Recognition of a thioredoxin family protein by a nanobody

The surface that this nanobody covers on its target, a thioredoxin family protein, is built mainly from helices and the loops beside them. It includes a cysteine-bearing loop, a helical stretch where methionines lie among acidic residues, and a loop carrying a tyrosine and a proline.

Target sequence: MHNDSIYNDKICDESTYSTYIHQNGMHHNDIKVLRDHIILANPNLGTAENTDKWWLLGTSGCHLCDIAEQIIMQFQAVQPITYKNVDIADFDESLMMAFATTIPVILTPSKRLNYPFSVMDLQQLLT

Starting nanobody: EVQLVESGGGLVQPGGSLTLSCAASGFTVSTHLMAWYRQAPGKKRELVAGIISKGRTFYMDSVKGRFTISRDNAKNSVYLQMNSLRAEDTAVYYCATIYDNYDYDAGEPLLLWGQGTLVTVSS

Predicted starting complex, target first:
């Protein structure tokens, strides 16, 4: 059972941890902790210009990242969102290991969405 | 036509060294994320080390300072230099690339894997 003890290593095993986005305010706190960690490595993401944008996490040589960006651009035609490409090459090693096999990922101030996603899935990020 | 072929595994004593090689054909290693995974008996396959297209490398904590991933773009190959080997490093090691295609049946990015090469660390 997940009890709300957080990103701290109460992690029982790998499969439980990888699916375990905390169910109460802990989901939001985990995203905030993750965002703060990323901002430490890339301070420009913490500015007013970038803090409300969707962050598209990816890297060069990632074909699925290119596809994900095209889907976001299609969504932009009908919804006024903005995004910033964030290269995981700029991350520290703990973040790199966390994302190396899951990019492309969309990270908003409060939500995370891993590829694959459709335009319909992007609509859910606005709610 | 698209293949990854690992080699260099074997039996080695604790504290010893091995170099694993991964020869790629059908695609260019320098434009892809290349990684080494390992799988010990009864355990899930785990990411050991990687090198992204821009050349940045990364390592799991237990191998930092002991293992080095590198690539030779002219030979279209990736290497894993393993030093100071320990019994817990015993596993089948796989070379992999990801992100070229999506496997809709599996619901994940398509991972291309080699056949694996066995590393046994035993006294």
């Amino acid at each position: 059972m997940h009890n709300d003890s957080i990103y701290n290593d109460k992690i029982c095993d790998e499969s439980t941890y990888s699916t375990y986005i905390h169910q109460n305010g802990m989901h939001h706190n985990d995203i905030k902790v993750l965002r703060d960690h990323i901002i430490l490595a890339n301070p420009n993401l913490g500015t007013a210009e970038n803090t409300d944008k969707w962050w598209l996490l990816g890297t060069s040589g990632c074909h699925l990242c290119d596809i994900a960006e095209q889907i976001i651009m299609q969504f932009q035609a009908v919804q006024p969102i903005t995004y910033k490409n964030v290269d995981i090459a700029d991350f520290d090693e703990s973040l790199m290991m966390a994302f190396a096999t899951t990019i492309p990922v969309i990270l908003t101030p409060s939500k995370r969405l891993n590829y694959p996603f459709s335009v319909m899935d992007l609509q859910q990020l606005l709610t | 036509e698209v293949q990854l072929v690992e080699s260099g595994g074997g039996l080695v004593q604790p504290g010893g060294s091995l170099t694993l090689s991964c020869a790629a054909s059908g695609f260019t290693v320098s434009t892809h994320l290349m990684a080494w995974y390992r799988q010990a008996p009864g355990k899930k396959r785990e990411l050991v080390a990687g090198i992204i297209s821009k050349g940045r490398t990364f390592y799991m904590d237990s191998v930092k300072g002991r293992f080095t991933i590198s690539r030779d773009n002219a030979k279209n190959s990736v290497y894993l230099q393993m030093n100071s080997l320990r019994a817990e490093d015993t596993a089948v090691y796989y070379c992999a690339t990801i992100y070229d295609n999506y496997d809709y049946d599996a619901g994940e990015p398509l991972l291309l894997w080699g056949q694996g090469t066995l590393v046994t660390v035993s006294s």

The structures and outcomes described here are all computed predictions, with no measured affinity behind them. Residues are numbered sequentially along each chain, not by an antibody scheme.

At the start, the binder's second complementarity-determining region (CDR2) and nearby framework cover the target's Met96 and Met97 and form salt bridges to its Asp87 and Glu93. CDR3 reaches the target's His63 and Tyr115. Each trial alters the working design, the best so far, and is compared with it.

Trial 1 makes Tyr104→Gly and Asp105→Tyr in CDR3, and the modelled interface improves. The binder's Tyr104 only grazes the target's Tyr115, and neither new residue holds a steady contact. The pose shifts, however, bringing CDR1 into play: its Thr31 forms a backbone hydrogen bond with target His63, His32 rests against that histidine, and Leu33 meets target Thr101. The benefit seems indirect and cannot be assigned to either substitution alone. Both are kept.

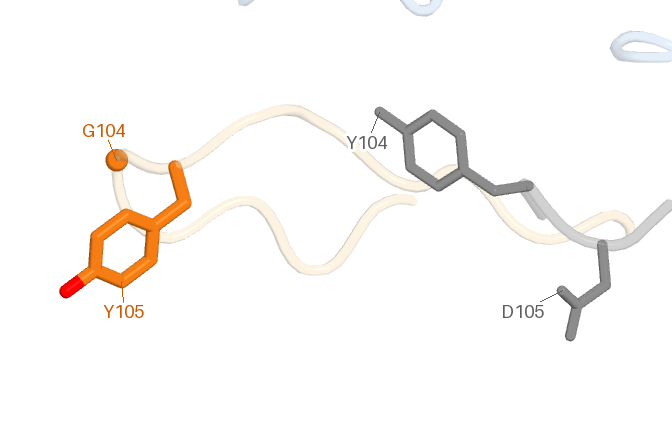
Tyr104→Gly and Asp105→Tyr, with the old binder laid onto the new pose, old side chains gray and new ones orange; target residues, blue in other close-ups, are too distant to be drawn. These views use one predicted model apiece and draw its polar contacts as dashes; some don't hold up in repeat predictions, and the text doesn't count them.

Trial 2 combines Leu33→Ile in CDR1, Ser53→Thr in CDR2 and Ala106→Pro in CDR3, and the result ranks higher. Residue 33 moves from the target's Ala100 and Thr101 to its Ile103. Thr53, like the serine, lies against target Gly61 and Cys62, keeping a hydrogen bond to the backbone of Ser60 but losing the one to Cys62. Pro106 has no steady partner. In the shifted pose, binder Tyr37 gains a hydrogen bond to target Thr101, while some CDR2 packing is lost. All three substitutions carry forward, their shares of the gain unresolved here.

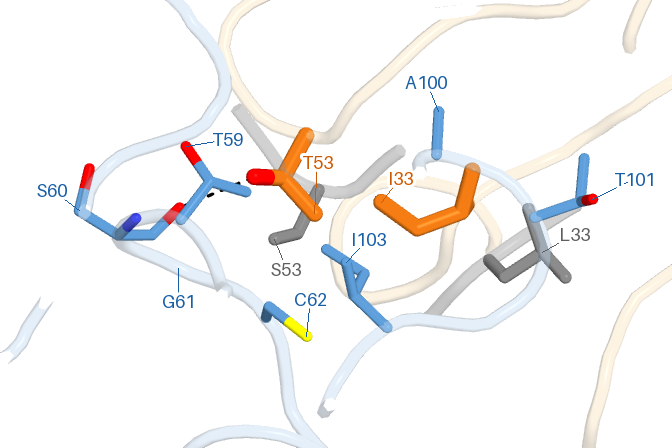
Ser53→Thr and Leu33→Ile, with target residues Thr59 to Cys62, Ala100, Thr101 and Ile103.

In trial 3, Asp100→Ala in CDR3 is predicted to be harmful. The aspartate lies against the target's Ile67 and Tyr115 and hydrogen-bonds to the tyrosine. Alanine merely brushes target His63 and Leu64, probably because it lacks both the reach and the polar group for this site. Asp100 stays.

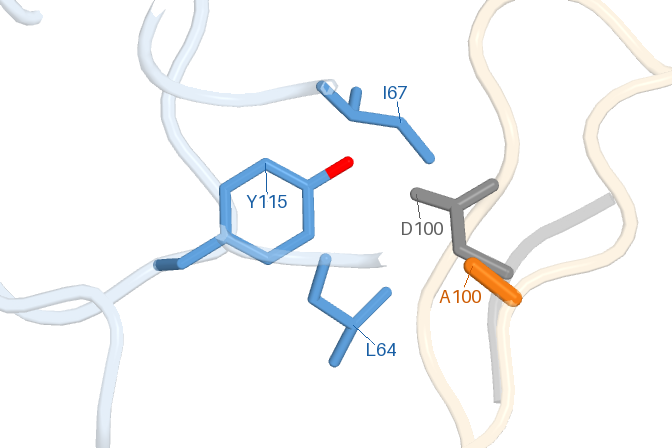
Asp100→Ala beside target Leu64, Ile67 and Tyr115.

Glu108→Leu, the CDR3 substitution of trial 4, underperforms in silico. The glutamate has only a glancing contact with target Lys10, whereas the leucine settles on target Tyr17 with the binder in a different pose. A new hydrophobic contact may thus come at the price of a less favorable placement overall. The working design is unchanged.

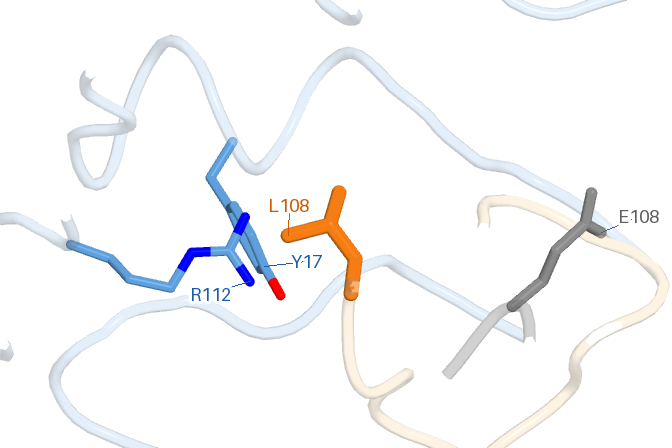
Glu108→Leu with target Tyr17 and Arg112, the old binder laid onto the new pose.

Trial 5 pairs Arg56→Lys in CDR2 with Leu110→Pro in CDR3, and the modelled interface deteriorates sharply. Arg56 hydrogen-bonds to the backbone of target Ala89 and Phe91 and lies along Met96, while Leu110 rests on target Lys10. Neither replacement holds a contact, and the pose changes. Lysine retains the charge but lacks arginine's branched array of hydrogen-bond donors, and proline restricts the backbone. Either could be responsible, and both are dropped.

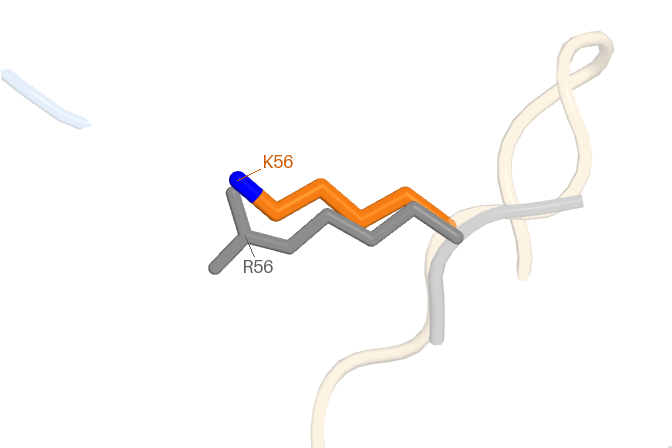
Arg56→Lys, the old binder laid onto the new pose, with no target residue near enough to draw.

Trial 6 introduces Ile98→Ser in CDR3, which is predicted to be helpful. The isoleucine's nonpolar contacts with target Ile11 and Leu64 give way to a hydrogen bond to the backbone of target Thr101. As the pose shifts, the binder's Ile33, Tyr37 and Phe58 gain packing against the target's Ala100, Thr101 and Glu93, respectively, although some CDR3 contacts are lost. The smaller side chain may let the rest of the binding face seat better. Ser98 joins the working design.

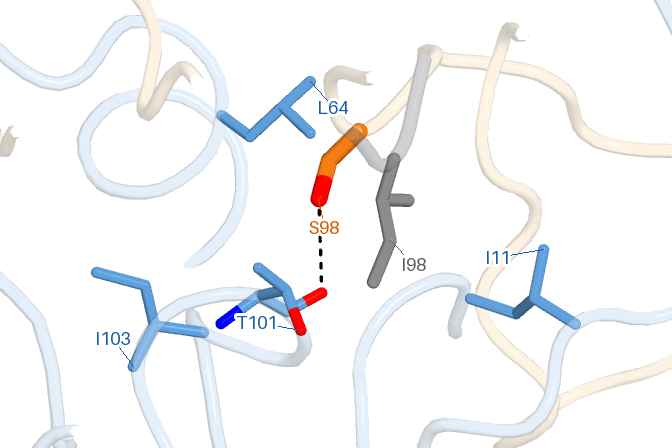
Ile98→Ser among target Ile11, Leu64, Thr101 and Ile103.

With Ser30→Thr in CDR1 and Asp100→Thr and Leu110→Ile in CDR3, trial 7 ranks lower. Residue 30 skims target Gly61 in either form, and residue 110 trades target Lys10 for Pro116 as the pose shifts. Thr100 still meets target Leu64 but loses the packing and hydrogen bond with Tyr115. That loss echoes trial 3 and is a plausible cause, though it is not isolated here. None of the three is kept.

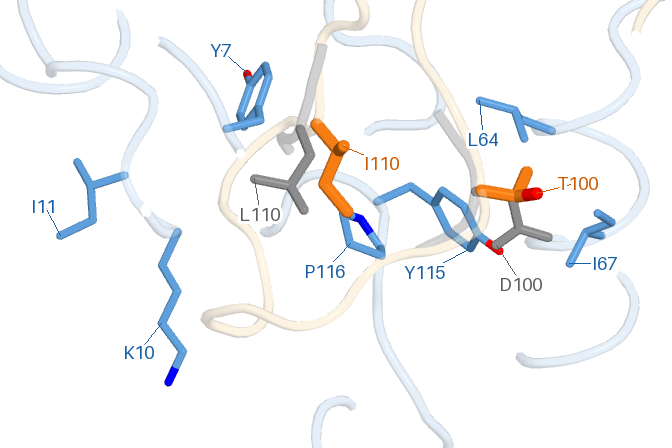
Asp100→Thr and Leu110→Ile, with target residues including Lys10, Leu64, Tyr115 and Pro116.

Trial 8 applies Glu108→Leu again, now with Ser98 present, and it underperforms badly in silico. The glutamate lightly touches target Asn114, Tyr115 and Pro116; the leucine instead lies against target Tyr17 and Arg112. The pose shifts, separating binder Phe58 and Lys64 from target Glu93, salt bridge included, and binder Pro106 from target Asp121. In both backgrounds, leucine appears to draw the binder out of a better position.

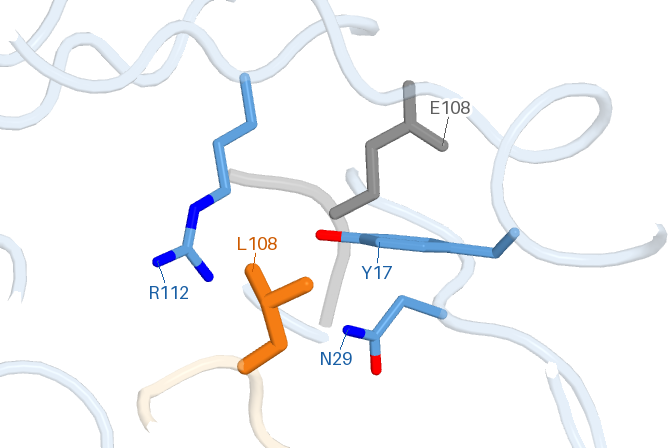
Glu108→Leu with target Tyr17, Asn29 and Arg112, the old binder laid onto the new pose.

Trial 9 makes Leu111→Asn in CDR3, and the modelled interface improves. The leucine scarcely reaches target Thr101, and the asparagine has no steady partner, so local contacts do not explain the gain. With a shift in pose, binder Lys54 hydrogen-bonds to target Ser60, Phe58 reaches target Thr101, and Asp100 meets target Ile67. Binder Ser98 loses its hydrogen bond, which suggests that this bond is dispensable. Asn111 is carried forward.

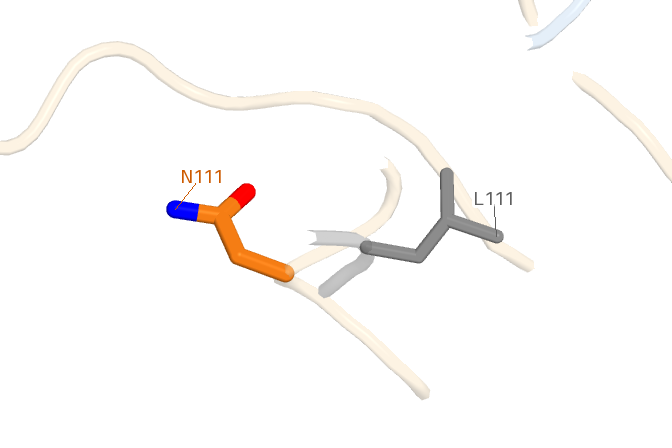
Leu111→Asn, the old binder laid onto the new pose, with no target residue close enough to show.

Trial 10 brings together Tyr105→Ser and Gly107→Leu in CDR3 and ranks far lower. Tyr105 has only a faint contact with target Pro116 to lose. Gly107, however, forms backbone-to-backbone hydrogen bonds with target Asn114 and Pro116, and these vanish with leucine. A side chain here probably obstructs the close approach of the two chains, although the serine may also contribute. Both substitutions are discarded.

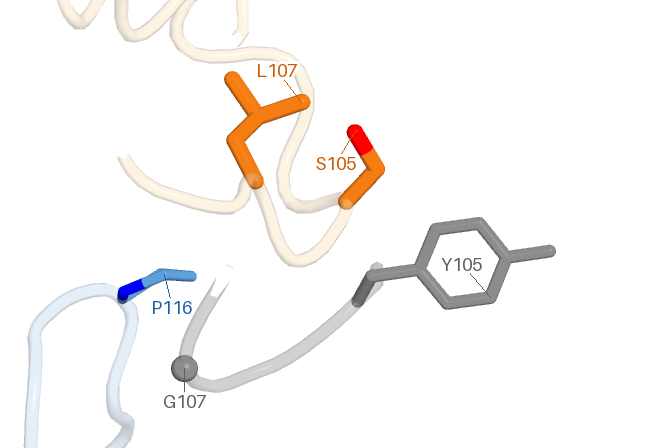
Gly107→Leu and Tyr105→Ser near target Pro116, the old binder laid onto the new pose.

In trial 11, Tyr59→Pro in CDR2 is predicted to be harmful. The backbone of Tyr59 hydrogen-bonds to target Glu93, whereas proline, which has no amide hydrogen to donate, only grazes Glu93 and Met97. The disturbance seems to spread, since binder Leu47 parts from target Met97 and Thr101, and Ile52 from target Met96. Tyr59 remains.

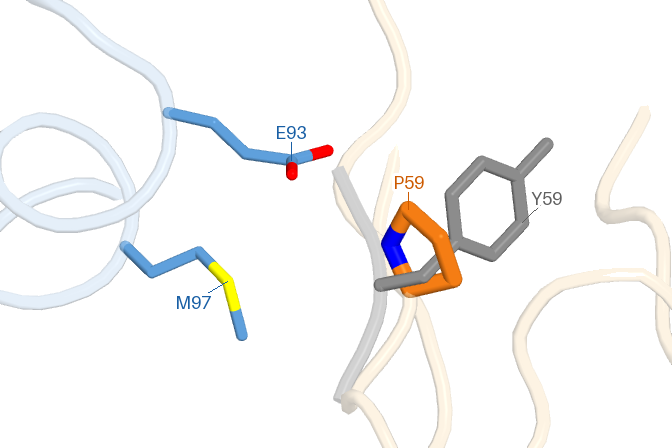
Tyr59→Pro beside target Glu93 and Met97.

Ile52→Leu, made in CDR2 in trial 12, is predicted to be harmless, ranking about the same. Both isomers lie against target Ala89 and Met96, and leucine also reaches Ile88. Binder Lys54 loses its bond to target Ser60, and Phe58 its contact with target Thr101, so these losses appear to be minor or offset. With no clear gain, the working design retains Ile52.

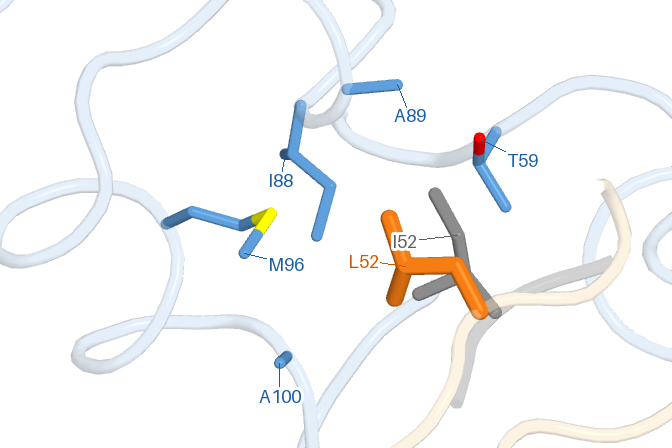
Ile52→Leu with target Thr59, Ile88, Ala89, Met96 and Ala100.

Trial 13 makes Gly107→Met in CDR3, and the modelled interface deteriorates severely. Methionine rests on target Tyr115, but the backbone hydrogen bonds to target Asn114 and Pro116 disappear, along with the contacts gained in trial 9. This single substitution supports the reading of trial 10: glycine probably suits the site because it leaves room for the backbones to meet. Gly107 is retained.

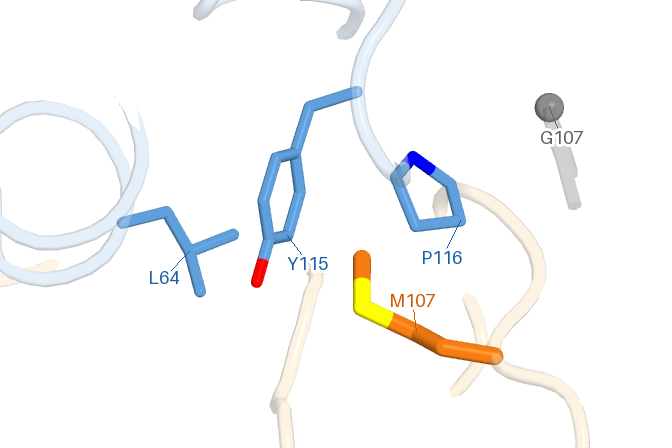
Gly107→Met with target Leu64, Tyr115 and Pro116, the old binder laid onto the new pose.

In trial 14, Thr53→Gln in CDR2 underperforms in silico. Glutamine still covers target Gly61 and Cys62 and extends to Thr59, but the hydrogen bond to the backbone of target Ser60 is gone. Binder Ile33 also exchanges target Ile103 for Thr101. The longer side chain probably cannot place its polar group where the threonine hydroxyl sits, and it is not adopted.

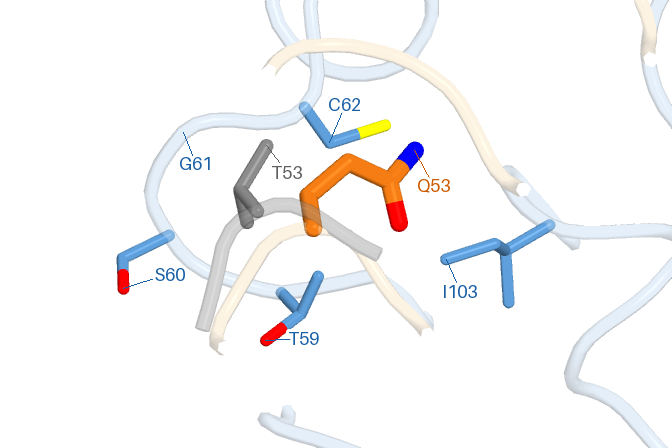
Thr53→Gln with target residues Thr59 to Cys62 and Ile103.

Trial 15, Thr53→Ser, restores the starting residue and ranks much lower. Serine keeps the bond to the backbone of target Ser60 and the contact with Gly61, but no longer lies against Cys62. Among other changes, binder Pro106 leaves target Asp121. Threonine's methyl group may fill space by the cysteine and steady the loop, although the contacts only partly explain so large a fall. Thr53 stays.

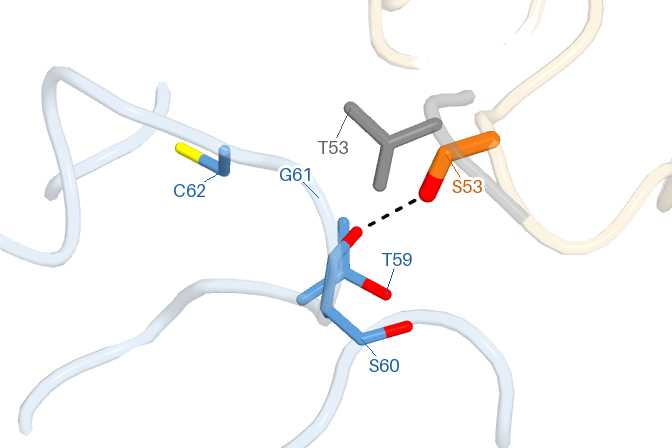
Thr53→Ser against target Thr59, Ser60, Gly61 and Cys62.

Trial 16 couples Thr31→Asn in CDR1 with Ser98→Thr in CDR3, a pair predicted to be very harmful. Residue 31 loses its backbone hydrogen bond with target His63 and only brushes Gly61. Thr98 presses on target Leu64, which serine hardly touches, and the contacts gained in trial 9 are lost. The missing bond, the added bulk at position 98, or both could be responsible. Neither substitution is kept.

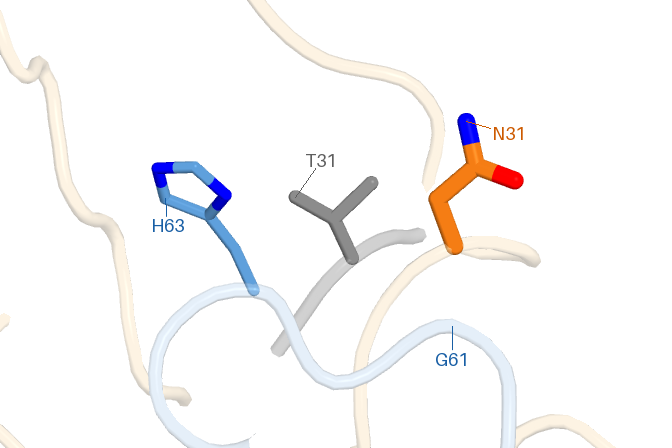
Thr31→Asn near target Gly61 and His63.

The best design overall is that of trial 9, which ranks far higher than the start and has a confidently predicted interface. It carries Leu33→Ile, Ser53→Thr, Ile98→Ser, Tyr104→Gly, Asp105→Tyr, Ala106→Pro and Leu111→Asn.

Final nanobody: EVQLVESGGGLVQPGGSLTLSCAASGFTVSTHIMAWYRQAPGKKRELVAGIITKGRTFYMDSVKGRFTISRDNAKNSVYLQMNSLRAEDTAVYYCATSYDNYDGYPGEPLNLWGQGTLVTVSS

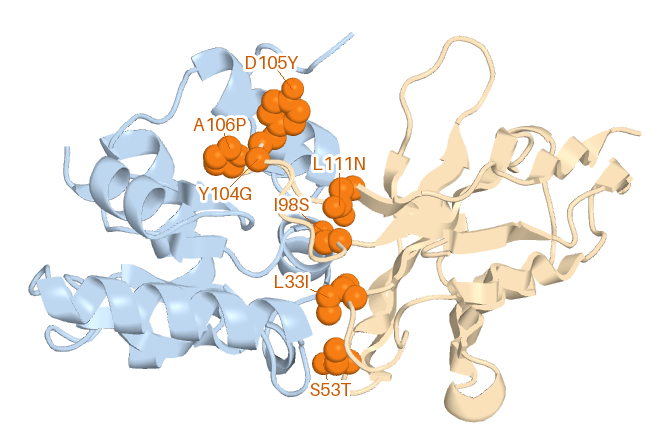
The whole final complex, with the target pale blue, the binder pale orange and the side chains that differ from the start as orange spheres.

Against this target, the predictions favor a binder that combines nonpolar packing with hydrogen bonds to exposed backbone. The binder's Leu47, Phe58 and an isoleucine or leucine at 52 cover the target's Met96 and Met97. Around them, Arg56 engages target backbone, Lys54 pairs with target Asp87, and Lys64 and the backbone of Tyr59 hold target Glu93. The target's stretch from Ser60 to His63 is best met by threonine at 53, offering both hydroxyl and methyl, and by the backbone of Thr31. In CDR3, the favored residues are aspartate at 100, bonded to target Tyr115, and glycine at 107, bonded to the neighboring target backbone. A small serine at 98 and a polar asparagine at 111 are preferred to the original hydrophobic residues, apparently through their effect on the pose.

The predictions disfavor bulky side chains at binder position 107, proline at 59, leucine at 108, serine or glutamine at 53, and replacements at 100 that give up the bond to the target's tyrosine. On this surface, extra packing is not expected to repay the loss of a well-placed backbone hydrogen bond.